User: The target is a segment of the bovine cation-independent mannose-6-phosphate receptor: LLCGVSDGKQRFDLSALARHSELEQNWEAVDGSQREAEKKHFFINICHRVLQTGQARGCPEDAAVCAVDKNGSKNLGRFISSPTREKGNIQLSYSDGDECGGGQKIITNITLMCKPGDLESAPVLTTSRADGCFYEFEWRTAAACVL

The starting antibody Fv, with each chain numbered sequentially: VH: QVQLVQSGAEVKKPGASVKVSCKAFGYTFTDYYLHWVRQAPGQGLEWVGWINPDSGGTYYAQKFKGRVTMTRDTSISTAYMELSRLRSDDTAVYYCAREPWYSYGFFDYWGQGTMVTVSS VL: DIQMTQSPSSVSASVGDRVTIACRASQSIRSYLNWYQQRPGKAPQLLIYAASSLQSGVPSRFSGSGSGTDFTLTINSLQPEDFATYYCQQSYRIPYTFGGGTKLEIK

All structures and binding effects here are computed predictions, with no experimental measurement behind them.

Does the mutant with lysine in place of H:Glu99 and proline in place of H:Trp101 retain less predicted affinity than the starting design?

Model: No, it is predicted to fare just as poorly. Neither antibody settles into a reliable position on the target, so there are no contacts to compare, and both CDR-H3 swaps are dropped.

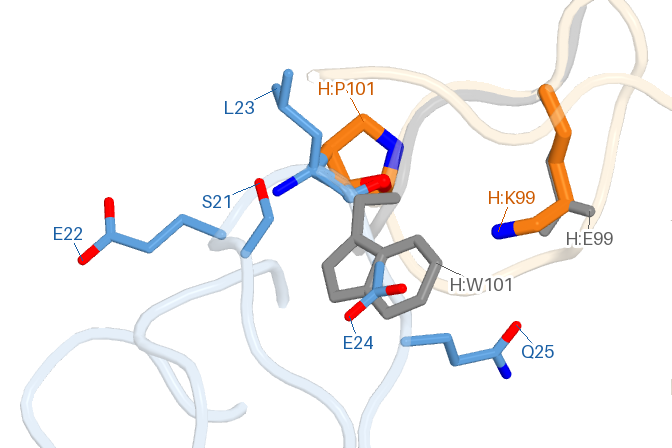
The swaps to H:Lys99 and H:Pro101, with the old binder overlaid on the new pose, old side chains gray, new ones orange and target residues Ser21 to Gln25 blue. In every panel, a dashed line is a polar contact in that particular model; the text goes by what most predictions agree on, which may be fewer bonds.

User: True or false: with aspartate in place of H:Trp50 and lysine in place of L:Tyr92, predicted binding falls below that of the start.

Model: False; it is predicted to be equally poor. Trading these CDR-H2 and CDR-L3 aromatics for charges still yields no trustworthy complex, so the starting design stays.

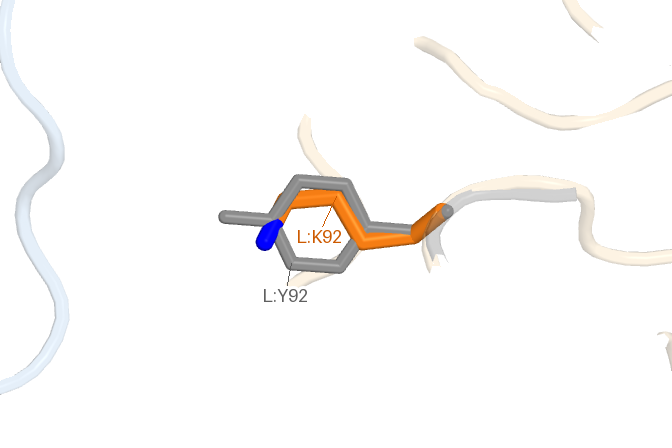
The swap to L:Lys92, with the old binder overlaid on the new pose and no target residue near enough to draw.

User: Is it a worse binder with asparagine in place of H:Asp54 and aspartate in place of H:Ser103?

Model: No, it is predicted to bind far better, and a credible complex emerges. In CDR-H2, H:Asn54 hydrogen-bonds to target Asn71, while in CDR-H3 the backbone of H:Asp103 bonds to target Gln55 and Arg57. This mutant alone cannot show which swap matters. It becomes the best design so far.

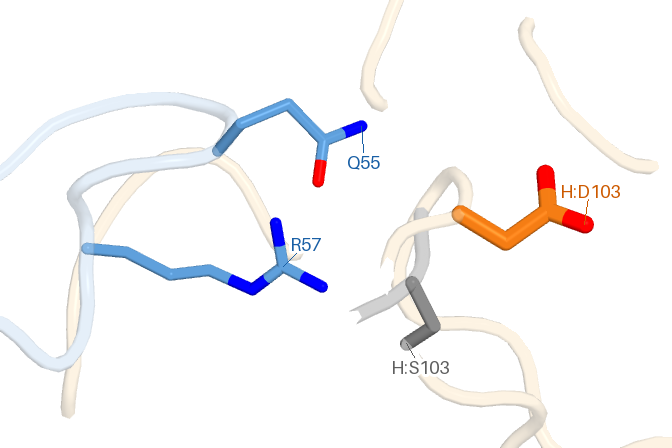
The swap to H:Asp103, with target Gln55 and Arg57.

User: Evaluate the effect on affinity of leucine in place of H:Ser55 and asparagine in place of H:Tyr102.

Model: Predicted affinity drops sharply, and the antibody's placement becomes uncertain. H:Ser55 had hydrogen-bonded to the backbone of target Asn71. H:Tyr102 had bonded to target His41 and nestled against His41, Phe43, Gln55 and Val68. A small, polar asparagine probably cannot cover that partly hydrophobic patch, though the leucine may share the blame. Neither is kept.

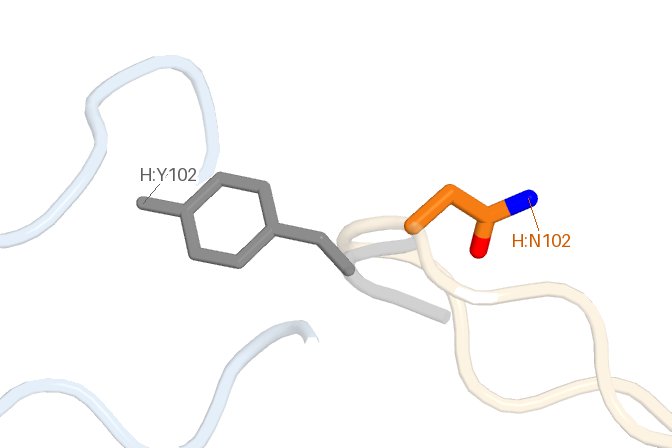
The swap to H:Asn102, with the old binder overlaid on the new pose and no target residue in range.

User: Is the binder improved by glutamine in place of H:Lys65?

Model: It appears not; predicted binding hardly changes. Neither residue at this framework position makes lasting contact with the target. Packing shifts a little around H:Asn54, H:Trp101 and H:Tyr102 without net benefit, so the lysine stays.

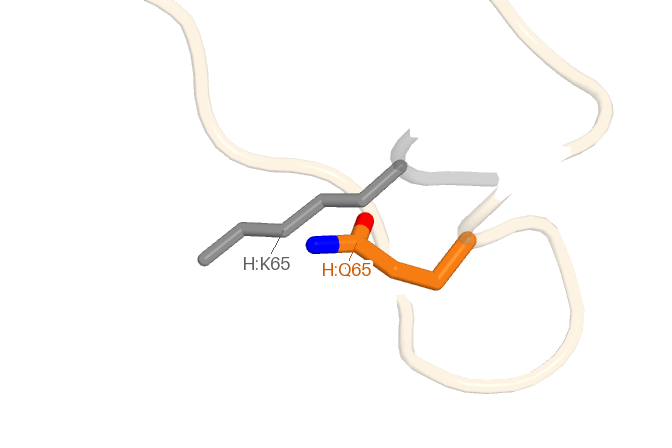
The swap to H:Gln65, with no target residue close enough to show.

User: Does serine in place of H:Asp103 render the binder less effective?

Model: No, it is predicted to be more effective, and becomes the best design so far. The backbone bonds to target Gln55 and Arg57 persist, so they need no carboxylate. H:Asn52 and H:Asn54 now rest against target Asn71, and H:Trp101 against target His41.

Restoring serine leaves H:Asn54 as the only difference from the start, so that swap earns the credit for the earlier gain. A neutral amide apparently suits the position better than a negative charge, although its hydrogen bond to Asn71 disappears here and seems dispensable.

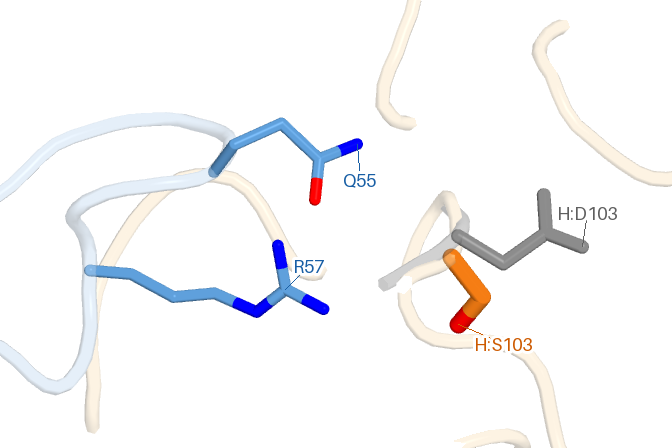
The swap to H:Ser103, with target Gln55 and Arg57.

User: Does the mutant with tryptophan in place of L:Tyr92 retain less affinity than the best design so far?

Model: No, its computed affinity is about the same. Either aromatic lies against target Thr53 and Gly54 and keeps a backbone-to-backbone bond with Gly54. Tyrosine's hydrogen bond to the target Glu22 backbone is among those lost, perhaps offset by a new one from L:Arg30 to the target Glu24 backbone. Tyrosine stays.

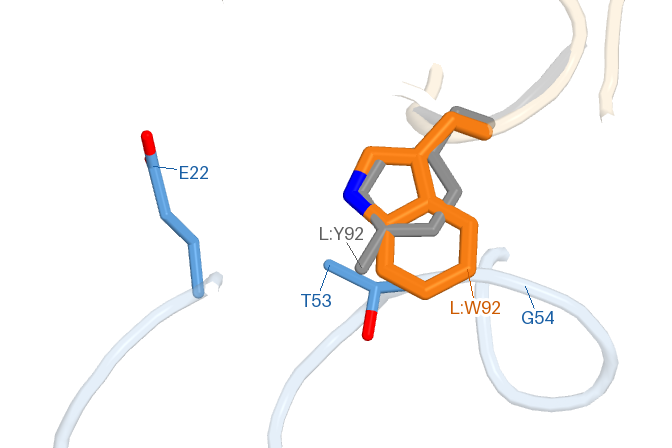
The swap to L:Trp92, with target Glu22, Thr53 and Gly54.

User: True or false: with arginine in place of H:Tyr59, glutamine in place of H:Lys65 and tryptophan in place of L:Ile94, the antibody no longer binds as well.

Model: True, it is predicted to bind far less well, and the mutant is set aside. Neither heavy-chain position steadily touches the target, before or after. L:Trp94 leans on target Arg57 as isoleucine did, but H:Trp50 loses target Gly58, and H:Asn52 loses contacts with target Lys70 and Asn71. Since the glutamine was harmless alone, suspicion falls on the arginine or the bulkier tryptophan.

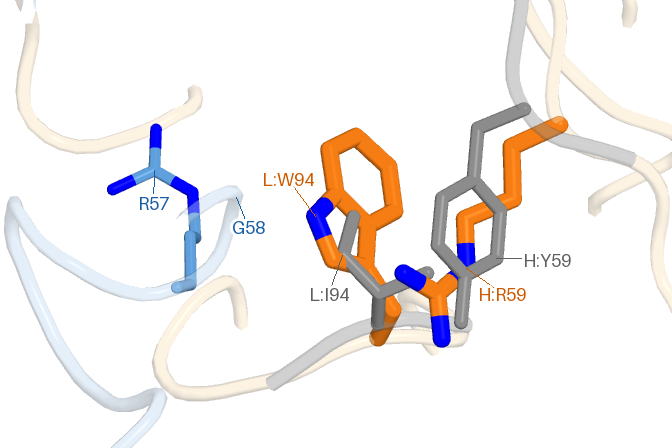
The swaps to L:Trp94 and H:Arg59, with target Arg57 and Gly58.

User: Is it a worse binder with methionine in place of H:Leu34, lysine in place of H:Ser55 and tryptophan in place of L:Tyr92?

Model: No, modelled binding is about the same, and none is adopted. H:Met34, like leucine, makes no stable target contact. H:Lys55 lies against target Asn71 instead of bonding to its backbone, suggesting that serine is not essential there. L:Trp92 again keeps target Thr53 and Gly54 while giving up the Glu22 bond.

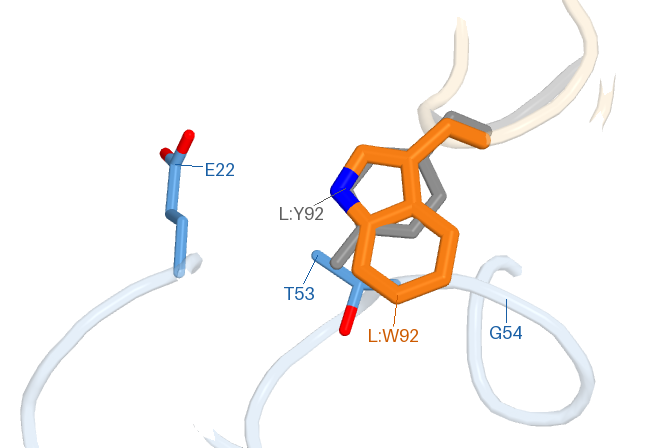
The swap to L:Trp92, beside target Glu22, Thr53 and Gly54.

User: Evaluate the effect of arginine in place of H:Tyr59, glutamine in place of H:Lys65 and threonine in place of H:Ser103.

Model: Predicted affinity decreases, so these are not carried forward. H:Thr103 preserves the backbone bonds to target Gln55 and Arg57, and H:Arg59 adds bonds to the backbone of target Gly58 and Cys59. However, H:Asn52 and H:Ser55 lose their earlier contacts around target Lys70 and Asn71 as other bonds form there. That CDR-H2 rearrangement may be the cost, but it cannot be pinned on one swap.

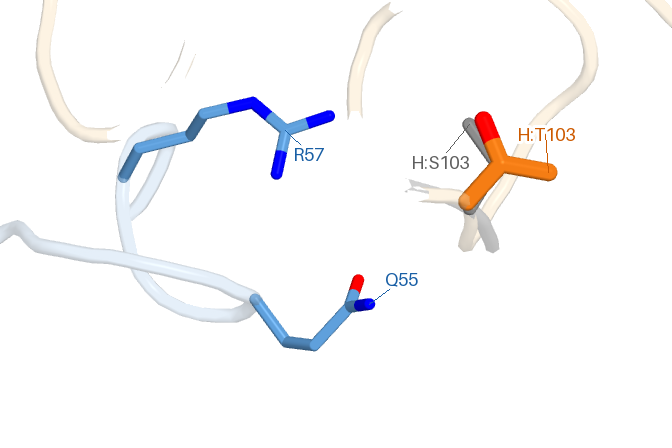
The swap to H:Thr103, with target Gln55 and Arg57.

User: Is the binder improved by tyrosine in place of L:Ser28?

Model: It appears so, with a slight predicted gain. This CDR-L1 serine only grazed target Leu23, whereas the larger ring lies against both Glu22 and Leu23. The added packing plausibly outweighs a lost hydrogen bond from L:Gln27 to target Glu22. This becomes the best design so far.

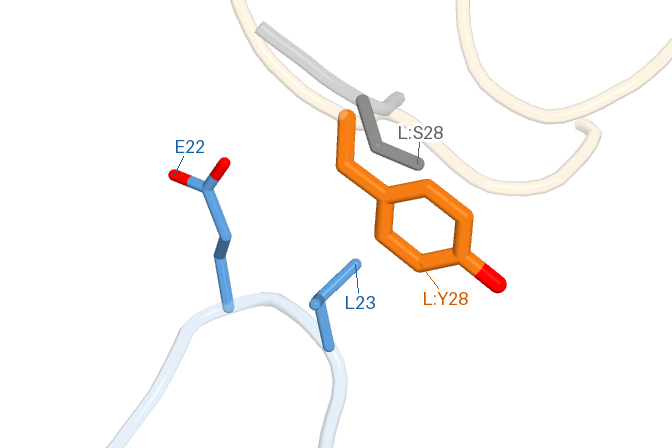
The swap to L:Tyr28, with target Glu22 and Leu23.

User: Does aspartate in place of L:Arg93 render the binder less effective?

Model: Yes, it is predicted to be far less effective, with no dependable complex remaining. The CDR-L3 arginine rested against target Thr53. Aspartate is shorter and oppositely charged, so it may both forfeit that contact and repel the acidic stretch around target Glu22. Arginine stays.

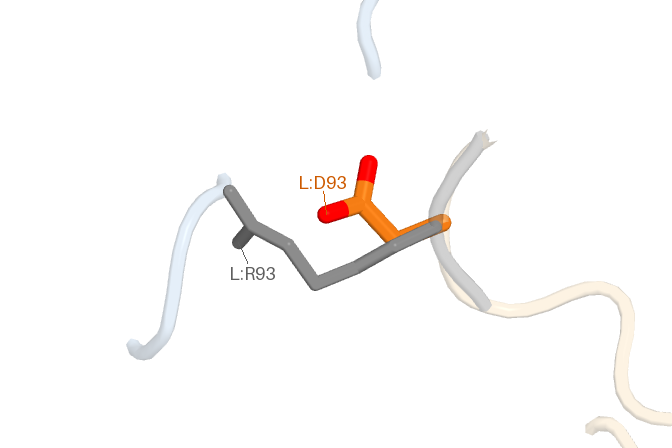
The swap to L:Asp93, with the old binder overlaid on the new pose and no target residue near enough to draw.

User: Does the mutant with arginine in place of H:Tyr59, glutamine in place of L:Arg24 and threonine in place of L:Ala50 retain less affinity?

Model: Yes, it is predicted to retain far less, and is discarded. Neither light-chain position engages the target consistently, before or after. H:Arg59 bonds to the target Gly58 backbone and L:Arg93 gains a salt bridge with target Glu22. Meanwhile, H:Asp31 loses its salt bridge with target Lys70, and H:Asn52 and H:Asn54 lose their packing against target Asn71. H:Arg59 again accompanies disturbed CDR-H2 contacts, which is suggestive but does not isolate it.

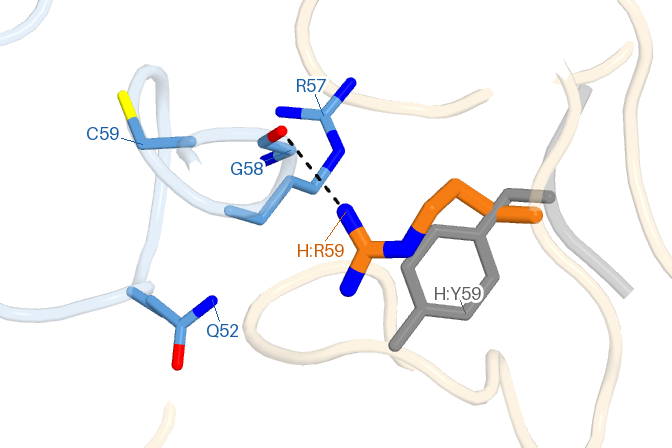
The swap to H:Arg59, with target Gln52, Arg57, Gly58 and Cys59.

User: True or false: with glutamate in place of L:Arg30 and tryptophan in place of both L:Ile94 and L:Tyr96, the antibody no longer binds as well.

Model: True, predicted binding is much weaker, and none is kept. L:Glu30 still hydrogen-bonds to target Gln25 but lacks arginine's packing there. Both tryptophans touch target Arg57, yet the hydrogen bond from L:Tyr96 to it is gone, and CDR-H2 loses packing against target Gly58 and Asn71. Crowding around Arg57 or the charge reversal could be responsible.

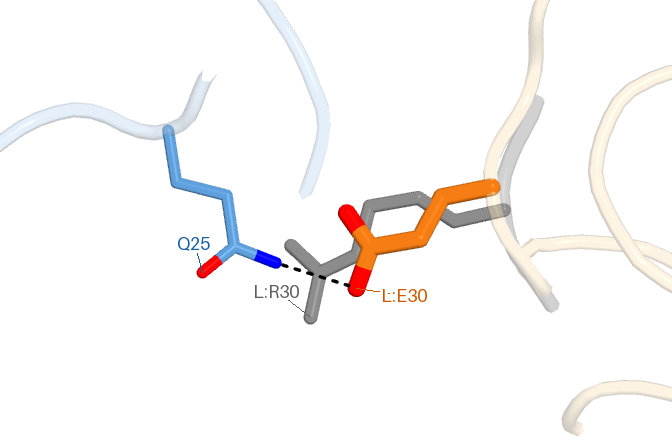
The swap to L:Glu30, with target Gln25.

User: Which design is best overall?

Model: The one with asparagine in place of H:Asp54 and tyrosine in place of L:Ser28, which has a confidently modelled interface and is predicted to bind far better than the start: VH: QVQLVQSGAEVKKPGASVKVSCKAFGYTFTDYYLHWVRQAPGQGLEWVGWINPNSGGTYYAQKFKGRVTMTRDTSISTAYMELSRLRSDDTAVYYCAREPWYSYGFFDYWGQGTMVTVSS VL: DIQMTQSPSSVSASVGDRVTIACRASQYIRSYLNWYQQRPGKAPQLLIYAASSLQSGVPSRFSGSGSGTDFTLTINSLQPEDFATYYCQQSYRIPYTFGGGTKLEIK

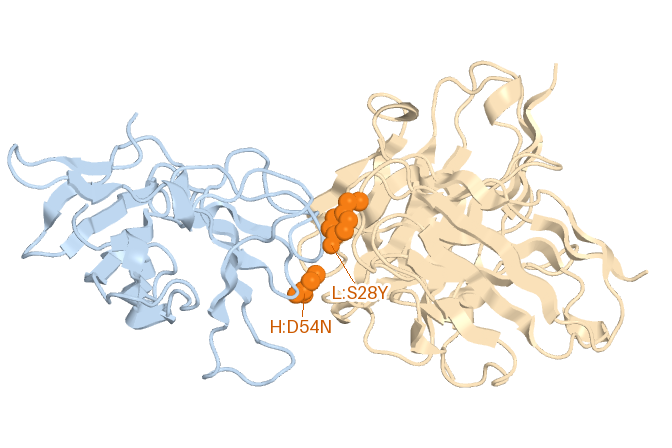
The whole final complex, with the target pale blue, the binder pale orange and side chains that differ from the start as orange spheres.

User: What does this target want from a binder?

Model: The predictions favor a neutral amide at H:54, which joins H:Asn52 and H:Ser55 against target Lys70 and Asn71, while H:Asp31 pairs with Lys70. In CDR-H3, aromatic H:Trp101 and H:Tyr102 cover the surface around target His41, and small, uncharged H:Ser103 bonds through its backbone. Target Arg57 is held by a salt bridge from H:Glu99, with help from L:Ser91, L:Ile94 and L:Tyr96. Several of these roles rest on modelled contacts rather than isolated swaps.

On the light chain, the predictions favor tyrosine or tryptophan at L:92 over target Thr53 and Gly54, arginine at L:93 and, slightly, tyrosine at L:28 against target Glu22 and Leu23.

They argue against aspartate at H:54, H:103 or L:93. Less certainly, because these swaps only appear alongside others, they disfavor H:Leu55, H:Arg59, H:Asn102, L:Glu30 and tryptophan at L:94 or L:96.